# Substitutions in a minibinder against cysteine rich secretory protein 3

The target was cysteine rich secretory protein 3 from Percomorphaceae.

Target sequence: MHPSIVYFFVLISSVLISSSDKTAIVNKYNALRRGVQPTASNMLEMKWSNEAAANAQKWANTCSMNHSPASSRTITSGCGENLYISSFKNTWSNVIQAWYDEVADFQYGVGSTNGGVVGHYTQVVWYRSNLVGCALARCPNAQYEYFYVCQYCPPSLNCQLEVLI

Starting binder sequence: MLARFLIQLSDNYAVTLYILEGDKARQVLKKRNKKGYFDPFLTFEFDVKSPENFERHANYIARTYLGLEVPLEEVLKFLQ

A model of the two together, with the target as the first chain:
């Protein structure tokens, strides 16, 4: 076997998302969504999407450590994307919590004032996301070995605000 | 969380750096969108046992994502 071929197979390692991981991911998202203040009366329950997860896995396996093209995140709708990159393996609950905490920091005080217009966008956006699919790749020769990808369909506030515009 | 630092690197890039328990750091790279808000772009978490871990991270971010837009010196400032 050619050494380069062997090295290539070692470099890319899909980490299968178990049934318990799917449950943990979905439950974490729905717990955070139920805790939103003020309470949202028509927040959609987030459910697992095998299609979004497959797209997320294809992207995670690239070990690119960068966002996928929007066209690669299309199922019946467009999808948003969150990325988490780490030197150690983390639980999905912790990864999702880290992303949730960032949304609060985003609105706190970077930019040209708190974006008073954002309040109306926030109310509209939280209906829309009801599908999630996540994947993890182990990238042993990258600077950081673990590349976590979640995609949300239709896009949510947790993706990037540019998707909402 | 032991500390948090918010640093605007340029017109188009900002970072938040968190110092966490257990010799860990979280760094959120943010990118200005077309509406002028800084969106979380990428989230990193990594072990930090020494100052070299921060320097290695800053060099990685500068080379991989910032290119020539933000000088390496500016990225390294938030790791002091």
């Amino acid at each position: 076997m050619h050494p380069s071929i062997v090295y290539f197979f070692v470099l890319i390692s899909s980490v299968l998302i178990s049934s318990s991981d799917k449950t943990a991911i979905v439950n974490k998202y729905n717990a955070l969504r139920r805790g939103v203040q003020p309470t949202a009366s028509n927040m959609l329950e987030m459910k697992w999407s095998n299609e979004a997860a497959a797209n997320a896995q294809k992207w995670a396996n690239t070990c690119s450590m960068n966002h996928s093209p929007a066209s690669s995140r299309t199922i019946t709708s467009g999808c948003g994307e969150n990325l988490y990159i780490s030197s150690f393996k983390n639980t999905w609950s912790n990864v999702i919590q880290a992303w949730y905490d960032e949304v609060a920091d985003f609105q706190y005080g970077v930019g040209s004032t708190n974006g008073g217009v954002v309040g109306h966008y926030t109310q509209v956006v939280w209906y829309r996301s009801n599908l999630v699919g996540c994947a993890l790749a182990r990238c042993p020769n990258a600077q950081y070995e673990y590349f976590y990808v979640c995609q949300y369909c239709p896009p949510s506030l947790n993706c990037q605000l540019e998707v909402l515009i | 969380m032991l500390a948090r630092f918010l640093i605007q690197l340029s017109d188009n890039y900002a970072v938040t750096l968190y110092i966490l328990e257990g010799d860990k750091a979280r760094q959120v790279l943010k990118k200005r969108n077309k509406k002028g808000y800084f969106d979380p772009f990428l989230t990193f978490e990594f072990d930090v046992k020494s100052p070299e871990n921060f320097e290695r991270h800053a060099n990685y971010i500068a080379r991989t994502y910032l290119g020539l837009e933000v000088p390496l010196e500016e990225v390294l400032k938030f790791l002091q």

Every structure and binding effect here was computed, not measured.

## Step 1: Asn for Leu6 and His57

Predicted binding improved with asparagine in place of both Leu6 and His57. On the binder's helix, Asn57 kept the histidine's hydrogen bond and packing with target Tyr144, and binder Ile61 gained contact with that ring. On the first strand, Asn6 grazed target Asp105, whereas leucine had no steady partner. The smaller Asn57 may have let the helix settle closer, though neither substitution was tested alone. This design became the template.

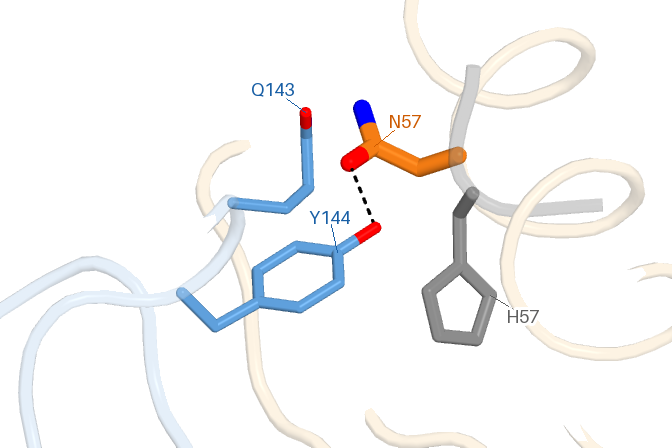
Asparagine (orange) in place of binder His57 (gray), with target Gln143 and Tyr144 (blue). Only one of the repeated predictions is pictured each time, with dashes for its possible hydrogen bonds; the text goes by what most predictions agree on, which may be fewer bonds.

## Step 2: His for Tyr60 and Tyr65

Next came histidine in place of both Tyr60 and Tyr65, which left modelled affinity about level with the template's. Binder His60 still lay against target Gln143 and Tyr144, while His65 only brushed target Met65, where tyrosine had packed. Smaller polar rings seemed acceptable at these helix positions, but the template stayed unchanged.

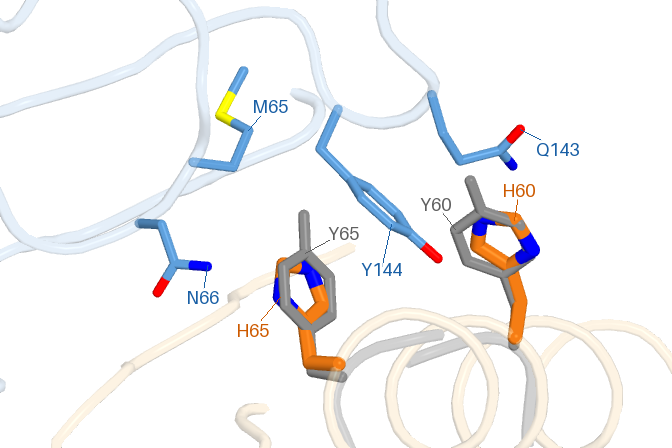
Histidine in place of binder Tyr60 and Tyr65, with target Met65, Gln143 and Tyr144.

## Step 3: Ile for Arg4, Leu for Tyr60

The binder bearing isoleucine in place of Arg4 and leucine in place of Tyr60 was predicted to stick far worse than the template. Position 4 made only glancing contact either way. Leu60 reached target Gln143 but no longer Tyr144, and binder Asp47 lost its backbone hydrogen bond to target Ser87. A flat ring at position 60 may be needed to span both neighbours. Neither substitution was kept.

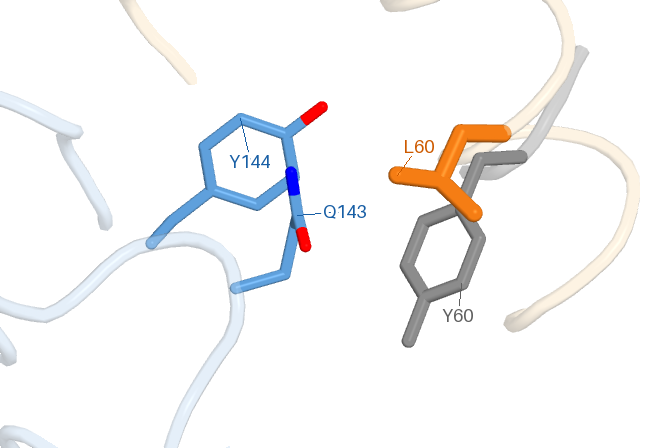
Leucine in place of binder Tyr60, with target Gln143 and Tyr144.

## Step 4: Leu for Asn33, Ile for Phe41

With leucine in place of Asn33 and isoleucine in place of Phe41, the binder was expected to bind much more loosely, and the pair was dropped. In the template, Asn33 had grazed target Asn158, and the Phe41 backbone had hydrogen-bonded to target His67. Isoleucine branches close to the backbone and might have disturbed that bond, but the variant gave no reliable complex to inspect.

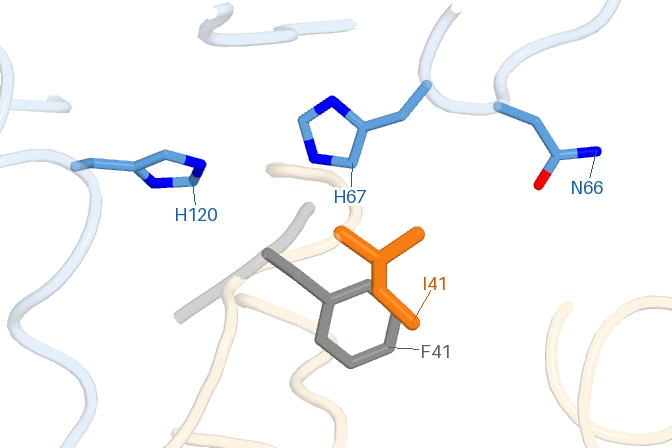
Isoleucine in place of binder Phe41, with target Asn66, His67 and His120.

## Step 5: Lys for Arg26, Arg for Thr43

Computed binding worsened sharply with lysine in place of Arg26 and arginine in place of Thr43. Arg26 had touched target Ala98 and formed a salt bridge with Asp101. Thr43, on the fourth strand, had met target Tyr84, paired backbones with Ile85 and hydrogen-bonded to His120. Arginine was plausibly too long for that snug site, though the variant could not be placed with confidence. The template stood.

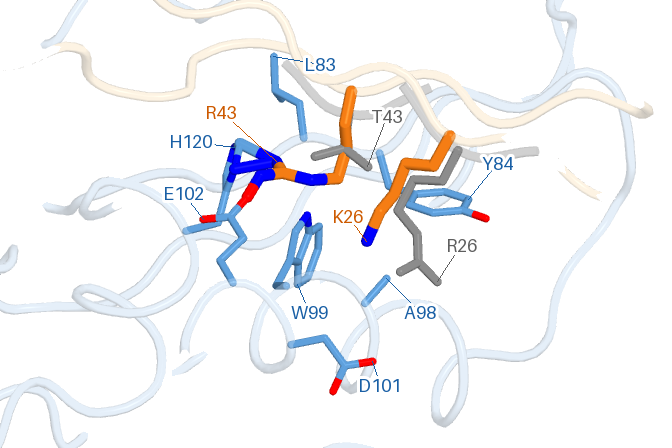
Arginine in place of binder Thr43 and lysine in place of Arg26, with target Tyr84, Ala98, Asp101 and His120.

## Step 6: Trp for Phe44 and Tyr65

This step put tryptophan in place of both Phe44 and Tyr65. Predicted affinity fell far below the template's, and both were discarded. Trp44 retained contact with target Ile85 and Tyr144, as did Trp65 with target Met65. Binder Leu42 and Asn57 even gained contacts, although Asp47 lost its backbone bond to target Ser87. The larger rings may have strained the fit, but the contacts did not clearly explain so large a loss.

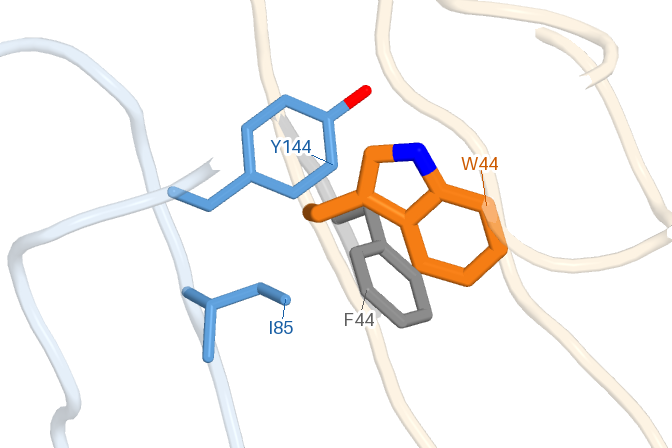
Tryptophan in place of binder Phe44, with target Ile85 and Tyr144.

## Step 7: Arg for Thr16, Glu for Pro40

Carrying arginine in place of Thr16 and glutamate in place of Pro40, the binder was modelled to stick less well than the template. Arg16 formed a new salt bridge with target Asp105. Glu40 kept proline's contacts but brought negative charge near target Glu102 and Asp105, and binder Asp47 again lost its backbone bond. Repulsion probably outweighed the new attraction, and the pair was set aside.

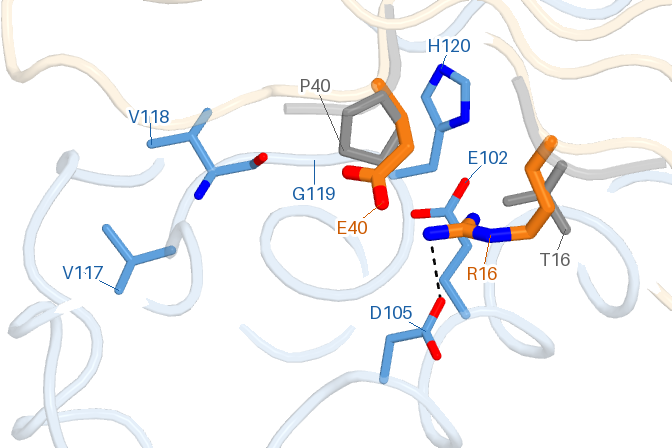
Glutamate in place of binder Pro40 and arginine in place of Thr16, with target Glu102, Asp105 and His120.

## Step 8: Lys for Thr16, Trp for Leu42

After receiving lysine in place of Thr16 and tryptophan in place of Leu42, the binder was predicted to bind far more loosely. Lys16 also bridged to target Asp105. Leu42 had rested on target Leu83, whereas tryptophan spread onto Met65 and Asn66 as well. Extra contacts can reflect crowding, which may have happened here. Neither substitution went forward.

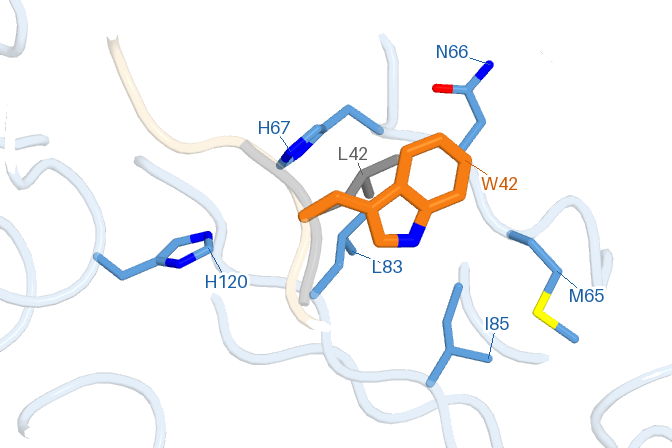
Tryptophan in place of binder Leu42, with target Met65, Asn66 and Leu83.

## Step 9: Asp for Glu45 and Asn53

Modelled binding improved with aspartate in place of both Glu45 and Asn53. Like glutamate, Asp45 hydrogen-bonded to target Tyr84, lay against Tyr84 and Phe88, and paired backbones with Ile85 and Ser87. Helix position 53 had no steady contact before or after. The binder shifted, gaining a hydrogen bond from Asp47 to target Ser87 and losing the salt bridge from Arg26 to target Asp101. The shorter acid may have seated the strand better, though Asp53 could also have contributed. Both joined the template.

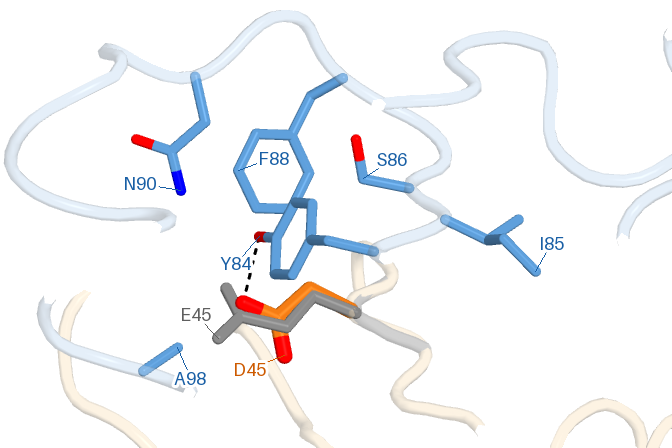
Aspartate in place of binder Glu45, with target Tyr84, Ile85 and Phe88.

## Step 10: Glu for Arg26, Phe for Tyr60

The next variant had glutamate in place of Arg26 and phenylalanine in place of Tyr60. Its computed affinity was far lower than the new template's, with no dependable binding geometry, and it was rejected. Arg26 had rested on target Ala98, near the acidic Asp101 and Glu102, so reversing its charge may have caused repulsion. A cost from losing the Tyr60 hydroxyl could not be excluded.

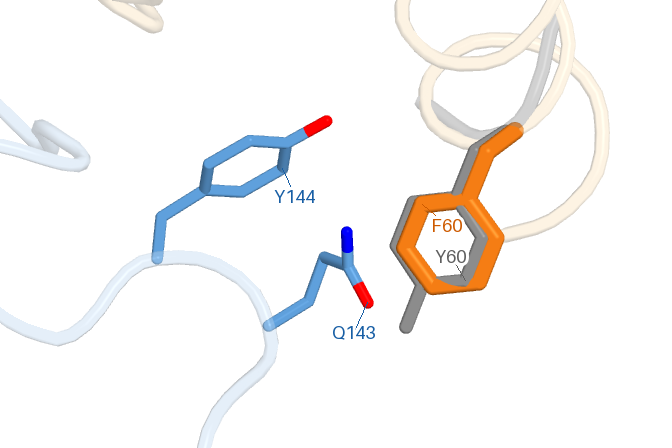
Phenylalanine in place of binder Tyr60, overlaid on the template's pose, with target Gln143 and Tyr144.

## Step 11: Met for Phe41, Ser for Thr43

The binder with methionine in place of Phe41 and serine in place of Thr43 was expected to stick far worse than the template. Both positions kept their backbone bonds, but Ser43 lost threonine's packing against target Tyr84 and its hydrogen bonds to Glu102 and His120. Binder Ile61 also left target Tyr144. Threonine's methyl group may both fill space and orient the hydroxyl. The pair was not retained.

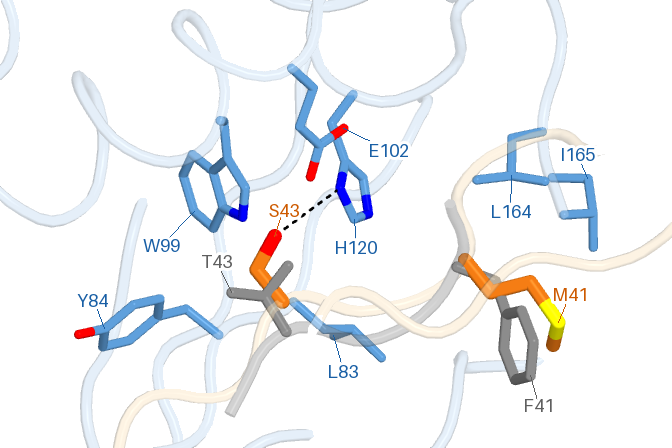
Serine in place of binder Thr43 and methionine in place of Phe41, with target Tyr84, Glu102 and His120.

## Step 12: Tyr for Asn33, His for Asp47

Given tyrosine in place of Asn33 and histidine in place of Asp47, the binder was predicted to hold much more loosely, so the template remained. Asn33 had lacked a steady partner, while Asp47 had bonded to target Ser87 through both backbone and side chain. Either bulkier residue might have interfered, but without a trustworthy complex the cause stayed open.

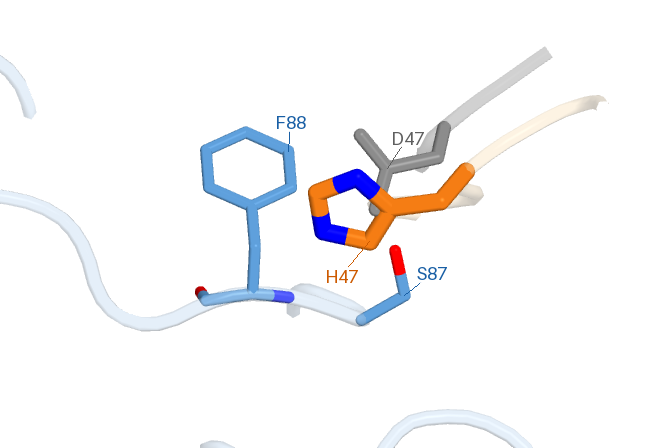
Histidine in place of binder Asp47, overlaid on the template's pose, with target Ser87 and Phe88.

## Step 13: His for Tyr37, Asn for Asp47

Predicted binding held roughly steady with histidine in place of Tyr37 and asparagine in place of Asp47. Position 37 traded faint contact with target Gly115 and Gly116 for packing against Gly111. Asn47 kept only the backbone bond to target Ser87, suggesting that the side-chain bond and the charge were dispensable. The template was left as it was.

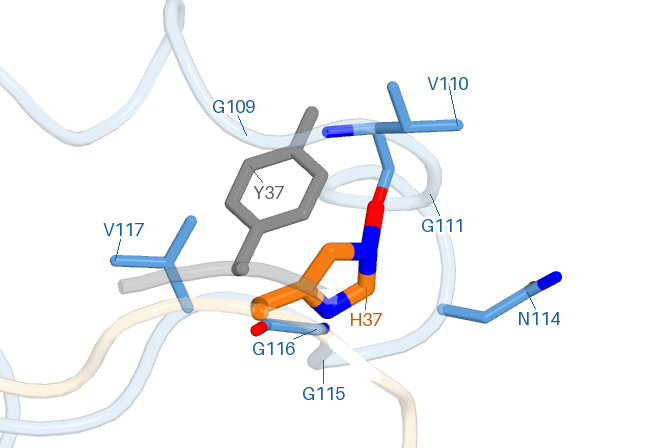
Histidine in place of binder Tyr37, with target Gly111, Gly115 and Gly116.

## Step 14: Trp for Phe41, Ile for Phe46

This step introduced tryptophan in place of Phe41 and isoleucine in place of Phe46. Modelled affinity was essentially unchanged, and neither was adopted. Trp41 kept the backbone bond to target His67 and added packing there. Ile46 preserved contact with target Tyr144 and reached Ser87, while binder Asp47 met target Phe88. Both sites appeared to have some latitude, though the added contacts brought no net benefit.

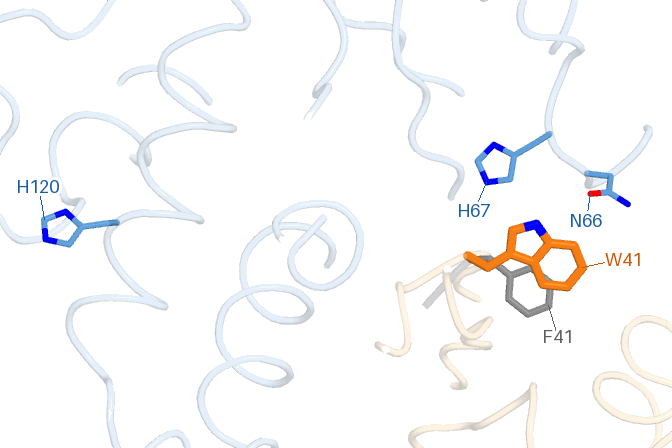
Tryptophan in place of binder Phe41, with target Asn66, His67 and His120.

## Step 15: Trp for Asp39, Leu for Asp45

Bearing tryptophan in place of Asp39 and leucine in place of Asp45, the binder was computed to stick far worse than the template. Position 39 moved from target Val118 to Phe106. Leu45 kept the backbone pairing and aromatic contacts but could not hydrogen-bond to target Tyr84, and binder Asp47 lost its side-chain bond to Ser87. Leaving the Tyr84 hydroxyl without its partner may have been costly. Both substitutions were dropped.

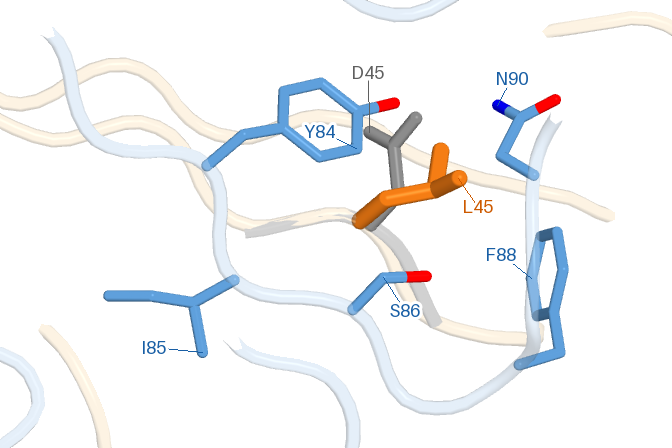
Leucine in place of binder Asp45, with target Tyr84, Ser86 and Phe88.

## Step 16: Met for Ile61, Phe for Tyr65

Predicted binding worsened greatly with methionine in place of Ile61 and phenylalanine in place of Tyr65. Met61 still touched target Tyr144. Phe65 still touched target Met65 but lacked the hydroxyl that had bonded to its backbone. Binder Phe46 also lost contact with target Tyr144, and Asp47 its side-chain bond to Ser87. The missing polar group or altered helix packing could have been responsible, and neither substitution was kept.

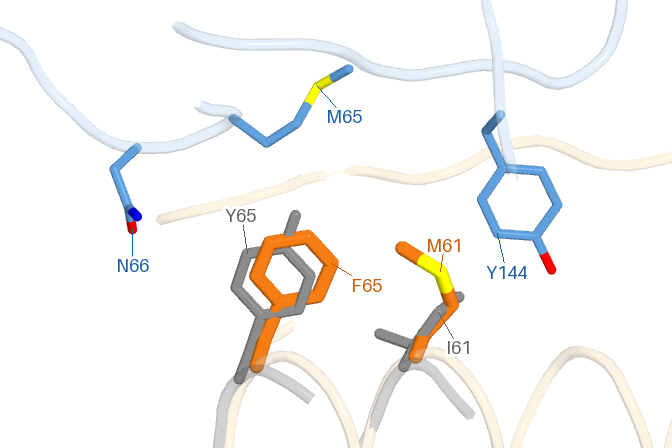
Phenylalanine in place of binder Tyr65 and methionine in place of Ile61, with target Met65 and Tyr144.

## The resulting design

The best design was the template from step 9, with asparagine in place of Leu6 and His57 and aspartate in place of Glu45 and Asn53. It was predicted to bind better than the starting binder, through a confidently modelled interface.

Final sequence: MLARFNIQLSDNYAVTLYILEGDKARQVLKKRNKKGYFDPFLTFDFDVKSPEDFERNANYIARTYLGLEVPLEEVLKFLQ

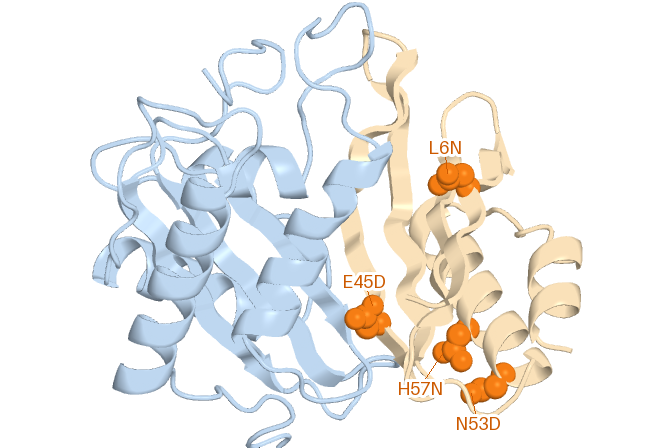
The final complex, with the target pale blue, the binder pale orange and the substituted side chains as orange spheres.

## What the predictions favored

Because substitutions came in pairs, preferences at single positions remained inferences. The predictions favored a binder whose fourth strand paired with target Ile85 and Ser87 through positions 43 and 45. Threonine suited position 43, combining packing with hydrogen bonds, and a short acid at 45 suited target Tyr84. Moderately sized hydrophobic residues, Leu42 and Phe44, covered target Leu83 and Ile85. An aromatic residue at 41 and aspartate or asparagine at 47 flanked this stretch with backbone bonds.

On the binder's helix, the favored arrangement gathered Asn57, a polar ring at 60 and Ile61 around target Tyr144, with another polar ring at 65 beside target Met65.

The predictions argued against acids at binder positions 26 and 40, near the target's acidic patch, and against tryptophan at 42 or at 44 and 65 together. They also disfavored resizing Thr43 or removing the hydrogen-bonding groups at 45 and 65. New salt bridges and extra contacts did not compensate when the fit or charge along the paired strand appeared to suffer.